# Mutating a minibinder against an Anaerofustis HAD hydrolase

The target was a family IIB HAD hydrolase from Anaerofustis, or possibly one domain of it: MKSVKKILEAVHELQQRGKFISVGSGRLYVDAIKFARQLGCQNNFNIANGGLTIFKEGEEEVVAHFEENFYKRIVDILRYNNIPFVVMTSKYSGAFYDESSKEFVHKCKSINQDTLIDFVETDVRELKNVFKISSSYKNVDHIFLHREMERLHSDIRADIAGEYFIDLSPRGVSKWSGALRIAKEMGISTKEIIAVGDQENDMQIVGNVGLGIAMKNAVDKLKNVADVVLPYTNDEDGLYHLIHEYML

The starting design was a 67-residue minibinder: SDDAVIIRFEFGGKAYKLYIFLDDDDDSELIVTMEEDDDKLIITIEYKGETIVLTIKDGEIDVRYVN

Structure prediction before any mutation:
Amino acid sequence: MKSVKKILEAVHELQQRGKFISVGSGRLYVDAIKFARQLGCQNNFNIANGGLTIFKEGEEEVVAHFEENFYKRIVDILRYNNIPFVVMTSKYSGAFYDESSKEFVHKCKSINQDTLIDFVETDVRELKNVFKISSSYKNVDHIFLHREMERLHSDIRADIAGEYFIDLSPRGVSKWSGALRIAKEMGISTKEIIAVGDQENDMQIVGNVGLGIAMKNAVDKLKNVADVVLPYTNDEDGLYHLIHEYML
Amino acid sequence: SDDAVIIRFEFGGKAYKLYIFLDDDDDSELIVTMEEDDDKLIITIEYKGETIVLTIKDGEIDVRYVN
């Protein structure tokens, strides 16, 4: 990848100047670690699973997960309704399933054949720190899922993932909400965060940081939550012109 | 965007985190440069044919888009 080579050279120069570089990824550890290694930051603090886990080379920690009793209720509902699923709580590459979900796991492996996900059969109900439950949206009736979420008072967020999956995660958690929470826990104010994005799934971080920037080609929804709007709004053209003229 | 490059830096006695979100379906290059003098830090971000210049001076951040 040409972009990876350019990033690596810039990261090396920045690290020689004492800057802290890391990666953030919506992907599982097994893919996110490849990105971190390419950038040479695999031994720094990095983010996987959209902020639900943090990692360094050889270790991953779950930082946001389902409350244990609520998770068991979700498992009981899925089992009672014969809905197959896998869950994620393991370090590195793991997903867990029970025997009733063996055929779904086969499908997961065929869809993800370029990704080395380690699937382990276990009693999933007794797992702790579960941060994600995945099923096929073709296995799960949206009307049924909506009804069950209303019964649970919408304590579950459900997202379509790729062409085949529906992911269940804790309420109030998004791909990047965990990253914002981790920043606060590390003593970094959200006011000290600058975020640049271009797509709708960047809205949560771009709209909630101290400086949110939408790329010029960004979708309109992202521009609406960003602090810097492209093109210039007509009422502030004079200020932007002055900045451009004297600082460029 | 599924991936980001995160850069933490300090300037003028303040700490910053810069998140640059990348399109996972795109082979576009990301180029980040930093130029520092006595009173300002200039960060240039080139991605997907667009250029953003951040200037940090006196604790304020100014943003310029370059076409």
């Amino acid at each position: 990848m040409k972009s990876v080579k350019k990033i690596l050279e810039a990261v090396h120069e920045l690290q020689q100047r004492g800057k802290f570089i890391s990666v953030g990824s919506g992907r599982l550890y097994v893919d996110a670690i490849k990105f971190a290694r390419q950038l040479g930051c695999q031994n720094n603090f990095n983010i996987a699973n959209g902020g639900l886990t943090i990692f360094k080379e050889g270790e991953e920690e779950v930082v946001a997960h389902f409350e244990e009793n609520f998770y068991k209720r979700i498992v009981d509902i899925l089992r009672y309704n014969n809905i197959p699923f896998v869950v994620m709580t393991s370090k590195y590459s793991g997903a867990f399933y029970d025997e009733s979900s063996k055929e779904f796991v086969h499908k997961c492996k065929s869809i993800n054949q370029d990704t080395l996900i380690d699937f382990v059969e276990t009693d999933v109900r007794e797992l702790k720190n579960v941060f994600k439950i995945s099923s096929s949206y073709k296995n799960v009736d949206h009307i049924f899922l909506h009804r069950e979420m209303e019964r649970l008072h919408s304590d579950i967020r459900a997202d379509i993932a790729g062409e085949y999956f529906i992911d269940l995660s804790p309420r109030g958690v998004s791909k990047w909400s965990g990253a914002l929470r981790i920043a606060k826990e590390m003593g970094i104010s959200t006011k000290e965060i600058i975020a640049v994005g271009d797509q709708e799934n960047d809205m949560q971080i771009v709209g909630n940081v101290g400086l949110g920037i939408a790329m010029k080609n960004a979708v309109d929804k992202l521009k609406n939550v960003a602090d810097v709007v492209l093109p210039y709004t007509n009422d502030e053209d004079g200020l932007y012109h002055l900045i451009h003229e004297y600082m460029l | 965007s599924d991936d980001a490059v995160i850069i933490r830096f300090e300037f003028g006695g303040k700490a910053y985190k810069l998140y640059i979100f990348l399109d996972d379906d795109d082979d576009s290059e990301l180029i980040v440069t930093m130029e520092e003098d006595d009173d300002k830090l200039i960060i240039t971000i080139e991605y997907k044919g667009e250029t953003i210049v951040l200037t940090i001076k006196d604790g304020e951040i100014d943003v310029r888009y370059v076409n």

The target site included strands at F20–S25, I193–G197 and L211–I213, with neighbouring helices and loops. It mixed nonpolar side chains with charged ones such as K2, D198 and K216.

Structures and binding changes were computed rather than measured, reflecting how a prediction model judged each interface. Each mutant was made from the baseline, the best design so far, and compared with it. The first baseline was the starting design, which could not be placed reliably on the target.

## 1. E50Q

Following E50Q, the binder was predicted to bind about as tightly as the baseline. On binder strand 5, the neutral amide lay against target M215 and K216 and hydrogen-bonded to N217 and the K216 backbone. These contacts brought no clear advantage, and the mutation was not kept.

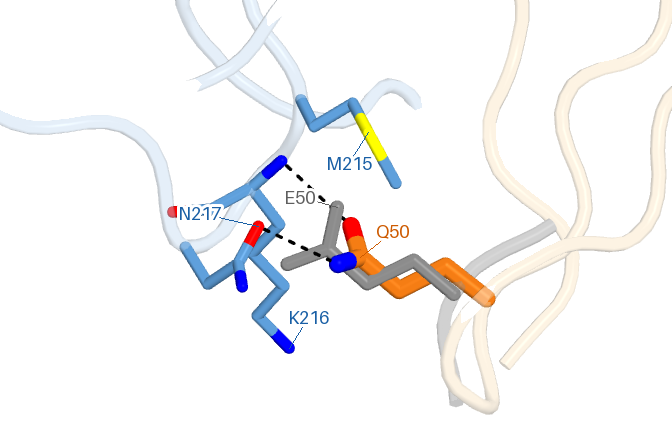
E50Q beside target M215, K216 and N217, with the old side chain gray, the new one orange and target residues blue. Only one of the repeated predictions is pictured each time, with dashes for its possible hydrogen bonds; the description keeps to bonds found in a majority of the models.

## 2. K17L

The takeaway for K17L was that predicted binding improved. The previously uncertain binder now had a defined position, with L17 on strand 2 nestled against target I182, A183, I188 and I193. Its backbone hydrogen-bonded to those of target E192 and I194, as in a β-sheet. Leucine probably suited this nonpolar patch because burying a charged lysine is costly. K17L entered the baseline.

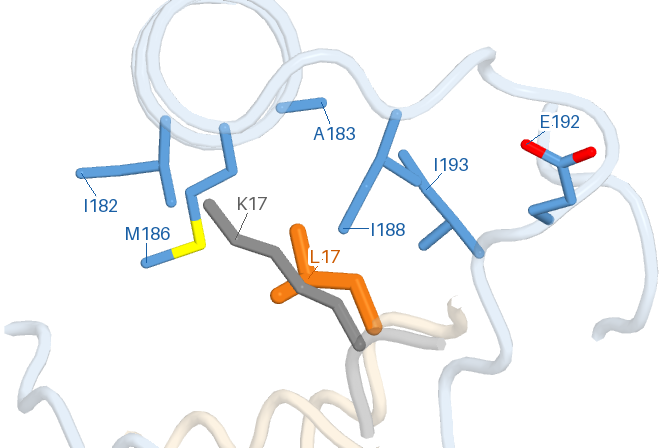
K17L among target I182, A183, I188 and I193.

## 3. Y19K

Mutant Y19K behaved in the model as a severely compromised binder. On strand 2, the tyrosine had contacted target A179, I193, A195 and I205, hydrogen-bonded to the A179 backbone, and paired its own backbone with I194 and V196. With lysine, the binder could no longer be placed reliably, probably because a charge had replaced a ring in nonpolar surroundings. Tyrosine stayed.

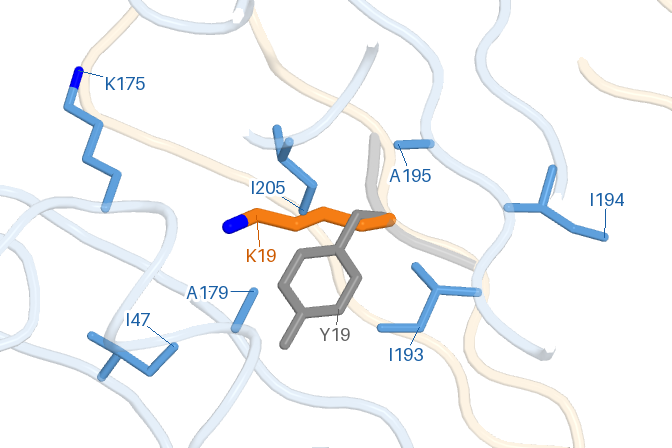
Y19K among target A179, I193, A195 and I205.

## 4. E50N

After E50N, the binder was expected to hold the target about as tightly as the baseline. The glutamate had rested against target M215, K216 and N217, hydrogen-bonding to the backbones of the last two. The shorter asparagine only grazed M215 and K216. Binder I52 replaced Y47 against target M215, and binder L54 left target I194. The lost hydrogen bonds seemed dispensable, but E50N was not adopted.

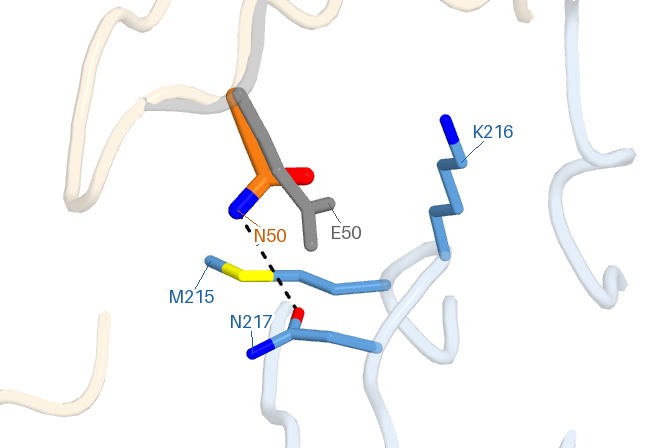
E50N beside target M215, K216 and N217.

## 5. E60D

For E60D, the takeaway was that computed binding held steady. On strand 6, glutamate had leaned on target I243, whereas the shorter aspartate just brushed H244. Binder S1 gained a hydrogen bond to target N201, while binder Y47 lost target M215. The acid's length appeared to matter little, and the baseline stood.

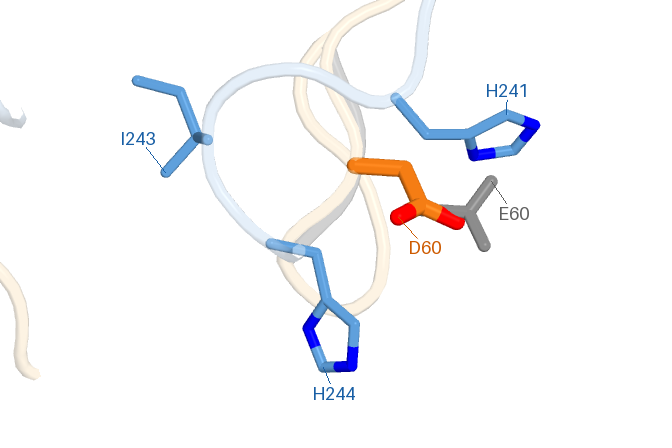
E60D near target H241, I243 and H244.

## 6. D26E and E50D

The mutant carrying D26E and E50D was modelled as roughly equivalent to the baseline. In a binder loop, D26 had scarcely reached target K2, whereas the longer E26 formed a salt bridge with it. Binder D50 exchanged the glutamate's hydrogen bonds for a salt bridge to target K216, and binder I52 met target M215. Salt bridges often gain little because charges already interact well with water, which may have applied here. Neither mutation was kept.

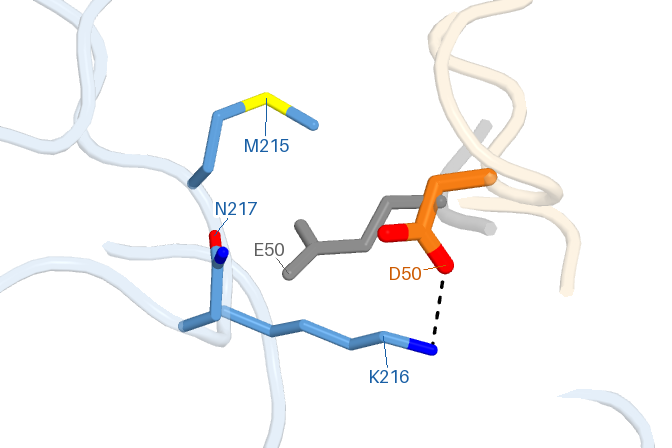
E50D beside target M215, K216 and N217.

## 7. I61V

Following I61V, predicted binding was about as tight as before. The isoleucine on strand 6 had touched target I194 and L211, while valine, one carbon smaller, reached only L211. Binder F21 and Y47 also lost target K175 and M215, respectively. The interface seemed to tolerate this trimming, but the baseline retained isoleucine.

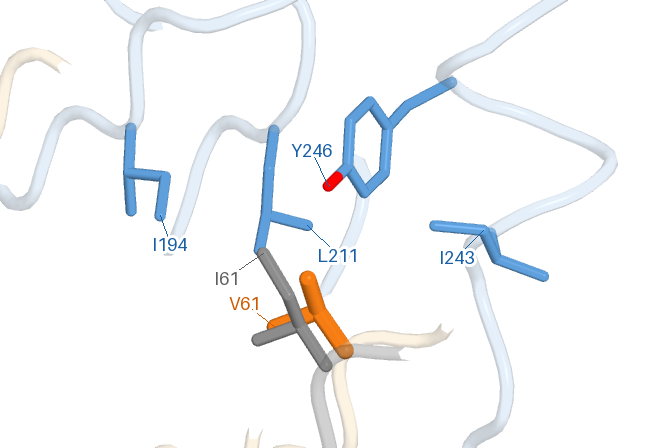
I61V near target I194 and L211.

## 8. D62T

The takeaway for D62T was little change in modelled binding. On strand 6, aspartate had made glancing contact with target L239, and the neutral threonine settled against target H241. Neither the charge nor the new contact appeared decisive, and D62T was set aside.

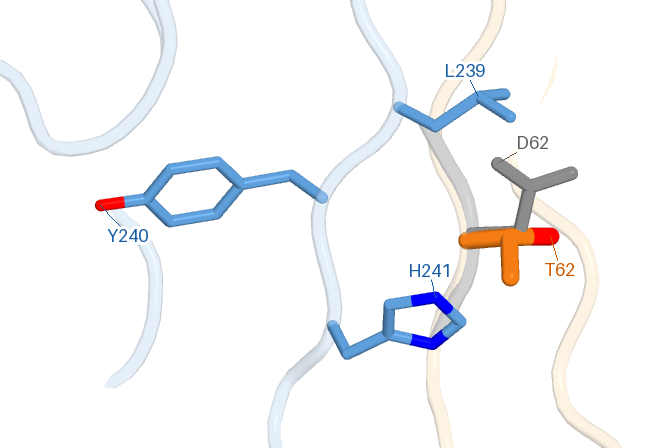
D62T near target L239, Y240 and H241.

## 9. M34I

Mutant M34I behaved much like the baseline in the prediction. Both residues, on strand 3, lay against target L14 and K19 and made a backbone hydrogen bond to R17. Elsewhere, binder F21 lost target K175. A branched nonpolar side chain apparently served as well as a flexible one, and methionine stayed.

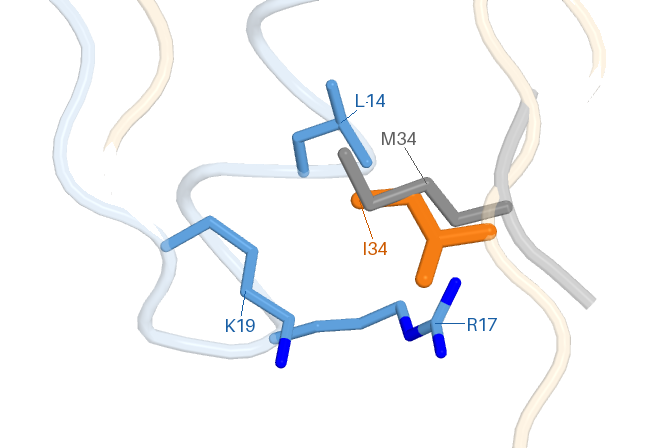
M34I beside target L14, R17 and K19.

## 10. Y19W

Following Y19W, the binder was predicted to bind more tightly. Tryptophan preserved the backbone pairing with target I194 and V196 and the contacts with A179, A195 and I205, while newly reaching target I47. It gave up target I193 and the hydrogen bond to A179, and binder F21 lost target K175. The larger ring probably filled this nonpolar pocket better, suggesting that tyrosine's advantage over lysine had come mainly from its ring. Y19W joined K17L in the baseline.

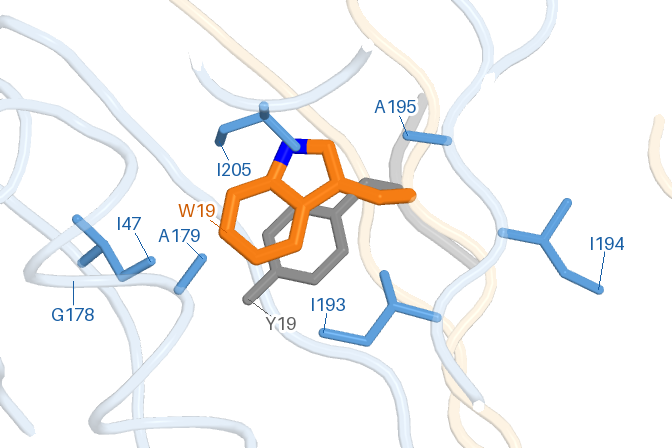
Y19W among target I47, A179, A195 and I205.

## 11. I61V with W19 present

The takeaway for I61V on the new baseline was that predicted binding held steady again. This time valine kept both of isoleucine's partners, target I194 and L211. Binder I7 gained contact with target L14, and binder R8 hydrogen-bonded to the target M186 backbone. The extra contacts brought no evident benefit, and isoleucine remained.

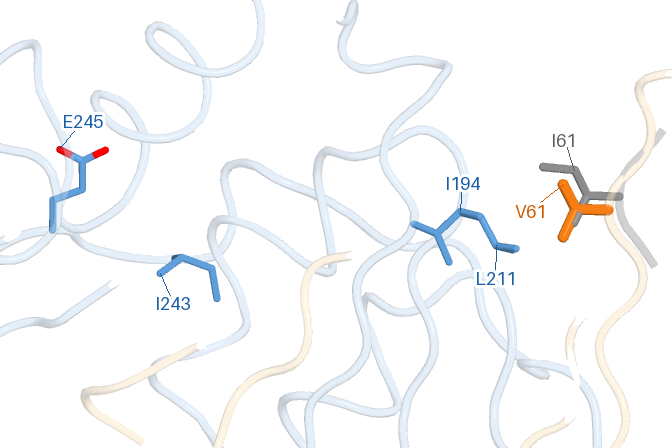
I61V beside target I194, L211 and I243.

## 12. L17F

Mutant L17F behaved as a weaker binder in the model. Like the baseline's leucine, phenylalanine touched target A183, M186, I188 and I193 and paired with the E192 and I194 backbones, so the contacts did not explain the loss. The rigid, bulkier ring may have fitted less comfortably. Leucine was retained.

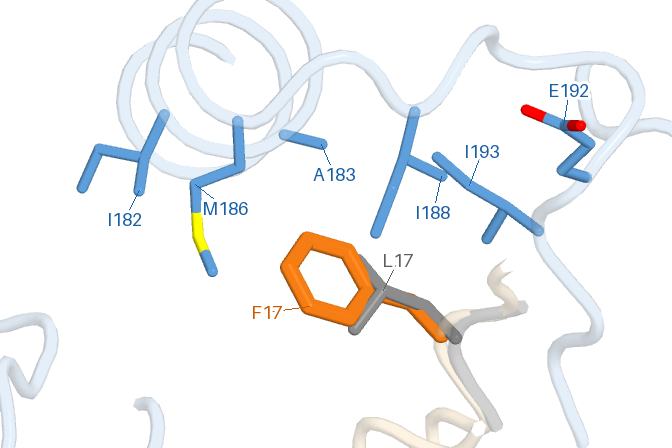
L17F among target A183, M186, I188 and I193.

## 13. L30A

After L30A, the binder was expected to bind less tightly. This loop residue contacted target I7 both before and after, leaving the cause unclear. Alanine may simply have covered less nonpolar surface than leucine. The mutation was dropped.

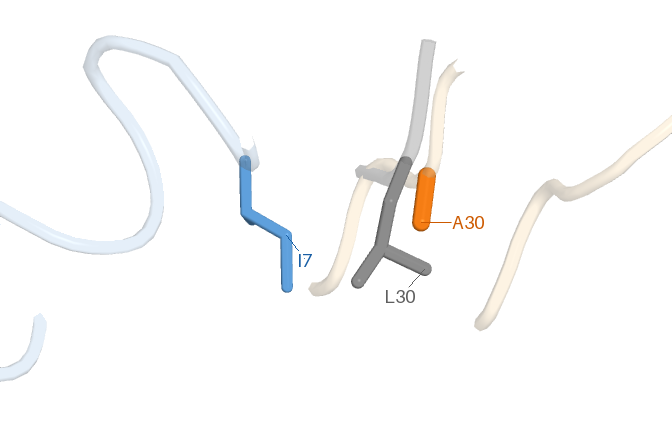
L30A beside target I7.

## 14. E50K

For E50K, the takeaway was that computed binding deteriorated. Lysine still touched target N217 but lost M215, K216 and both hydrogen bonds to the target backbone. Binder I52 replaced Y47 against target M215, and binder W19 lost target I205. Since acids and neutral amides had been tolerated here, repulsion from target K216 was a plausible cause. The baseline kept glutamate.

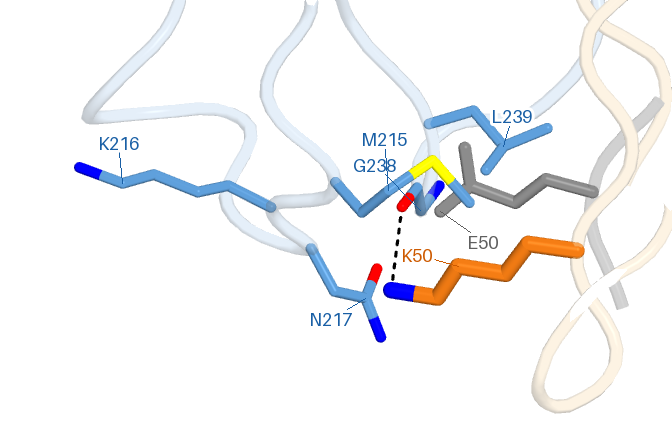
E50K near target M215, K216 and N217.

## 15. D23N and E50Q

The mutant combining D23N and E50Q was modelled as an improved binder. In a binder loop, D23 had sat close to another negative charge, target D198. Asparagine instead hydrogen-bonded to D198 and touched target Q199. Binder Q50 kept contact with target M215 and K216 and the bond to the K216 backbone, and also hydrogen-bonded to N217. Elsewhere, binder R8 bonded to the target M186 backbone, binder L22 met target F35, and binder Y65 left target K216.

Relief of charge repulsion was an attractive explanation, especially as E50Q alone had changed little. However, that comparison used the starting design, and D23N was never tried alone, so neither could take sole credit. Both entered the baseline.

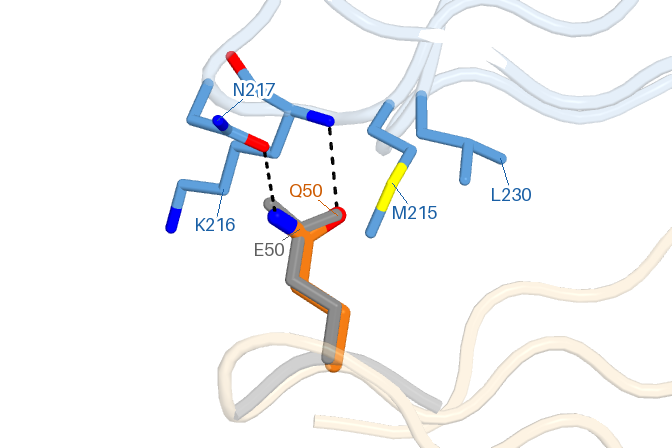
E50Q beside target M215, K216, N217 and L230.

## 16. V63G

Following V63G, the binder was predicted to bind far less tightly. On strand 6, valine had pressed against target I213 and V228, whereas glycine made no lasting contact. Binder Y65 regained target K216, but this did not compensate. Removing the side chain probably left a nonpolar gap and may have loosened the strand, since glycine is a poor β-strand former. Valine stayed.

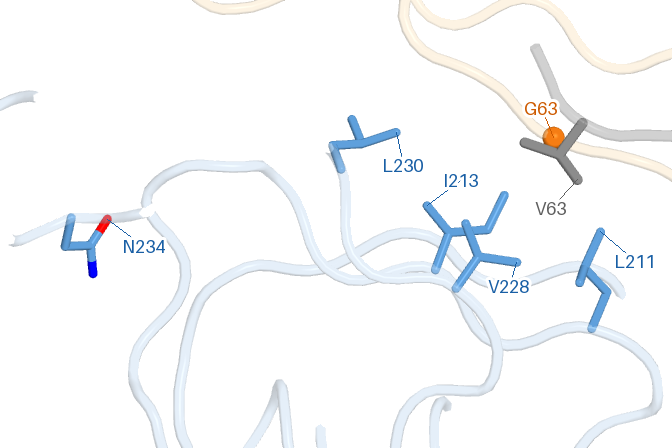
V63G near target L211, I213 and V228.

## 17. I45V

The takeaway for I45V was that predicted binding weakened. The isoleucine on strand 4 had only skimmed target V196. Valine had no consistent target partner, and binder L22 lost target F35. So light a contact hardly explained the result, and isoleucine may also have supported the binder's own fold. I45V was discarded.

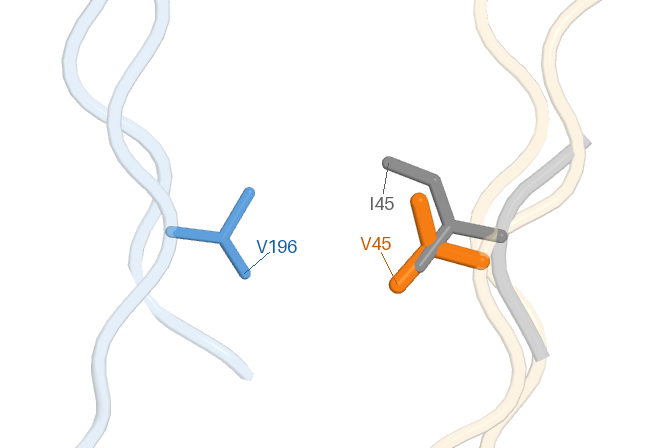
I45V beside target V196.

## The final design and what the target wanted

The best design carried K17L, Y19W, D23N and E50Q: SDDAVIIRFEFGGKAYLLWIFLNDDDDSELIVTMEEDDDKLIITIEYKGQTIVLTIKDGEIDVRYVN

It had a confidently modelled interface and was predicted to bind far better than the starting design.

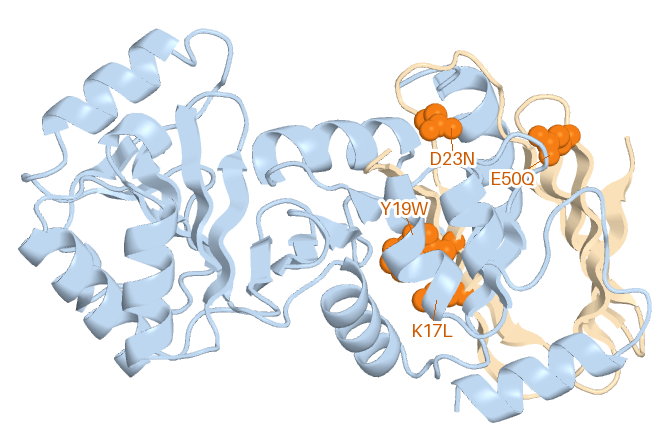
The final complex, with the target pale blue, the binder pale orange and the side chains that differ from the start as orange spheres.

The predictions favored a binder that paired its strands with the target's, strand 1 along target F20–G24 and strand 2 along target E192–V196. Nonpolar side chains appeared to carry the interface: leucine at binder position 17 against target A183, I188 and I193, tryptophan at 19 reaching target I47, and valine at 63 against target I213 and V228. Leucine at binder position 30 and isoleucine at 45 were also preferred to smaller replacements, while 34, 60, 61 and 62 tolerated the modest changes tried.

At the polar loops, the predictions favored a pair of neutral amides, binder N23 beside target D198 and binder Q50 beside target K216 and N217, although position 50 also accepted acids and asparagine. They argued against lysine at binder positions 17, 19 and 50, phenylalanine at 17, smaller side chains at 30, 45 and 63, and, less certainly, an acid at 23 facing target D198.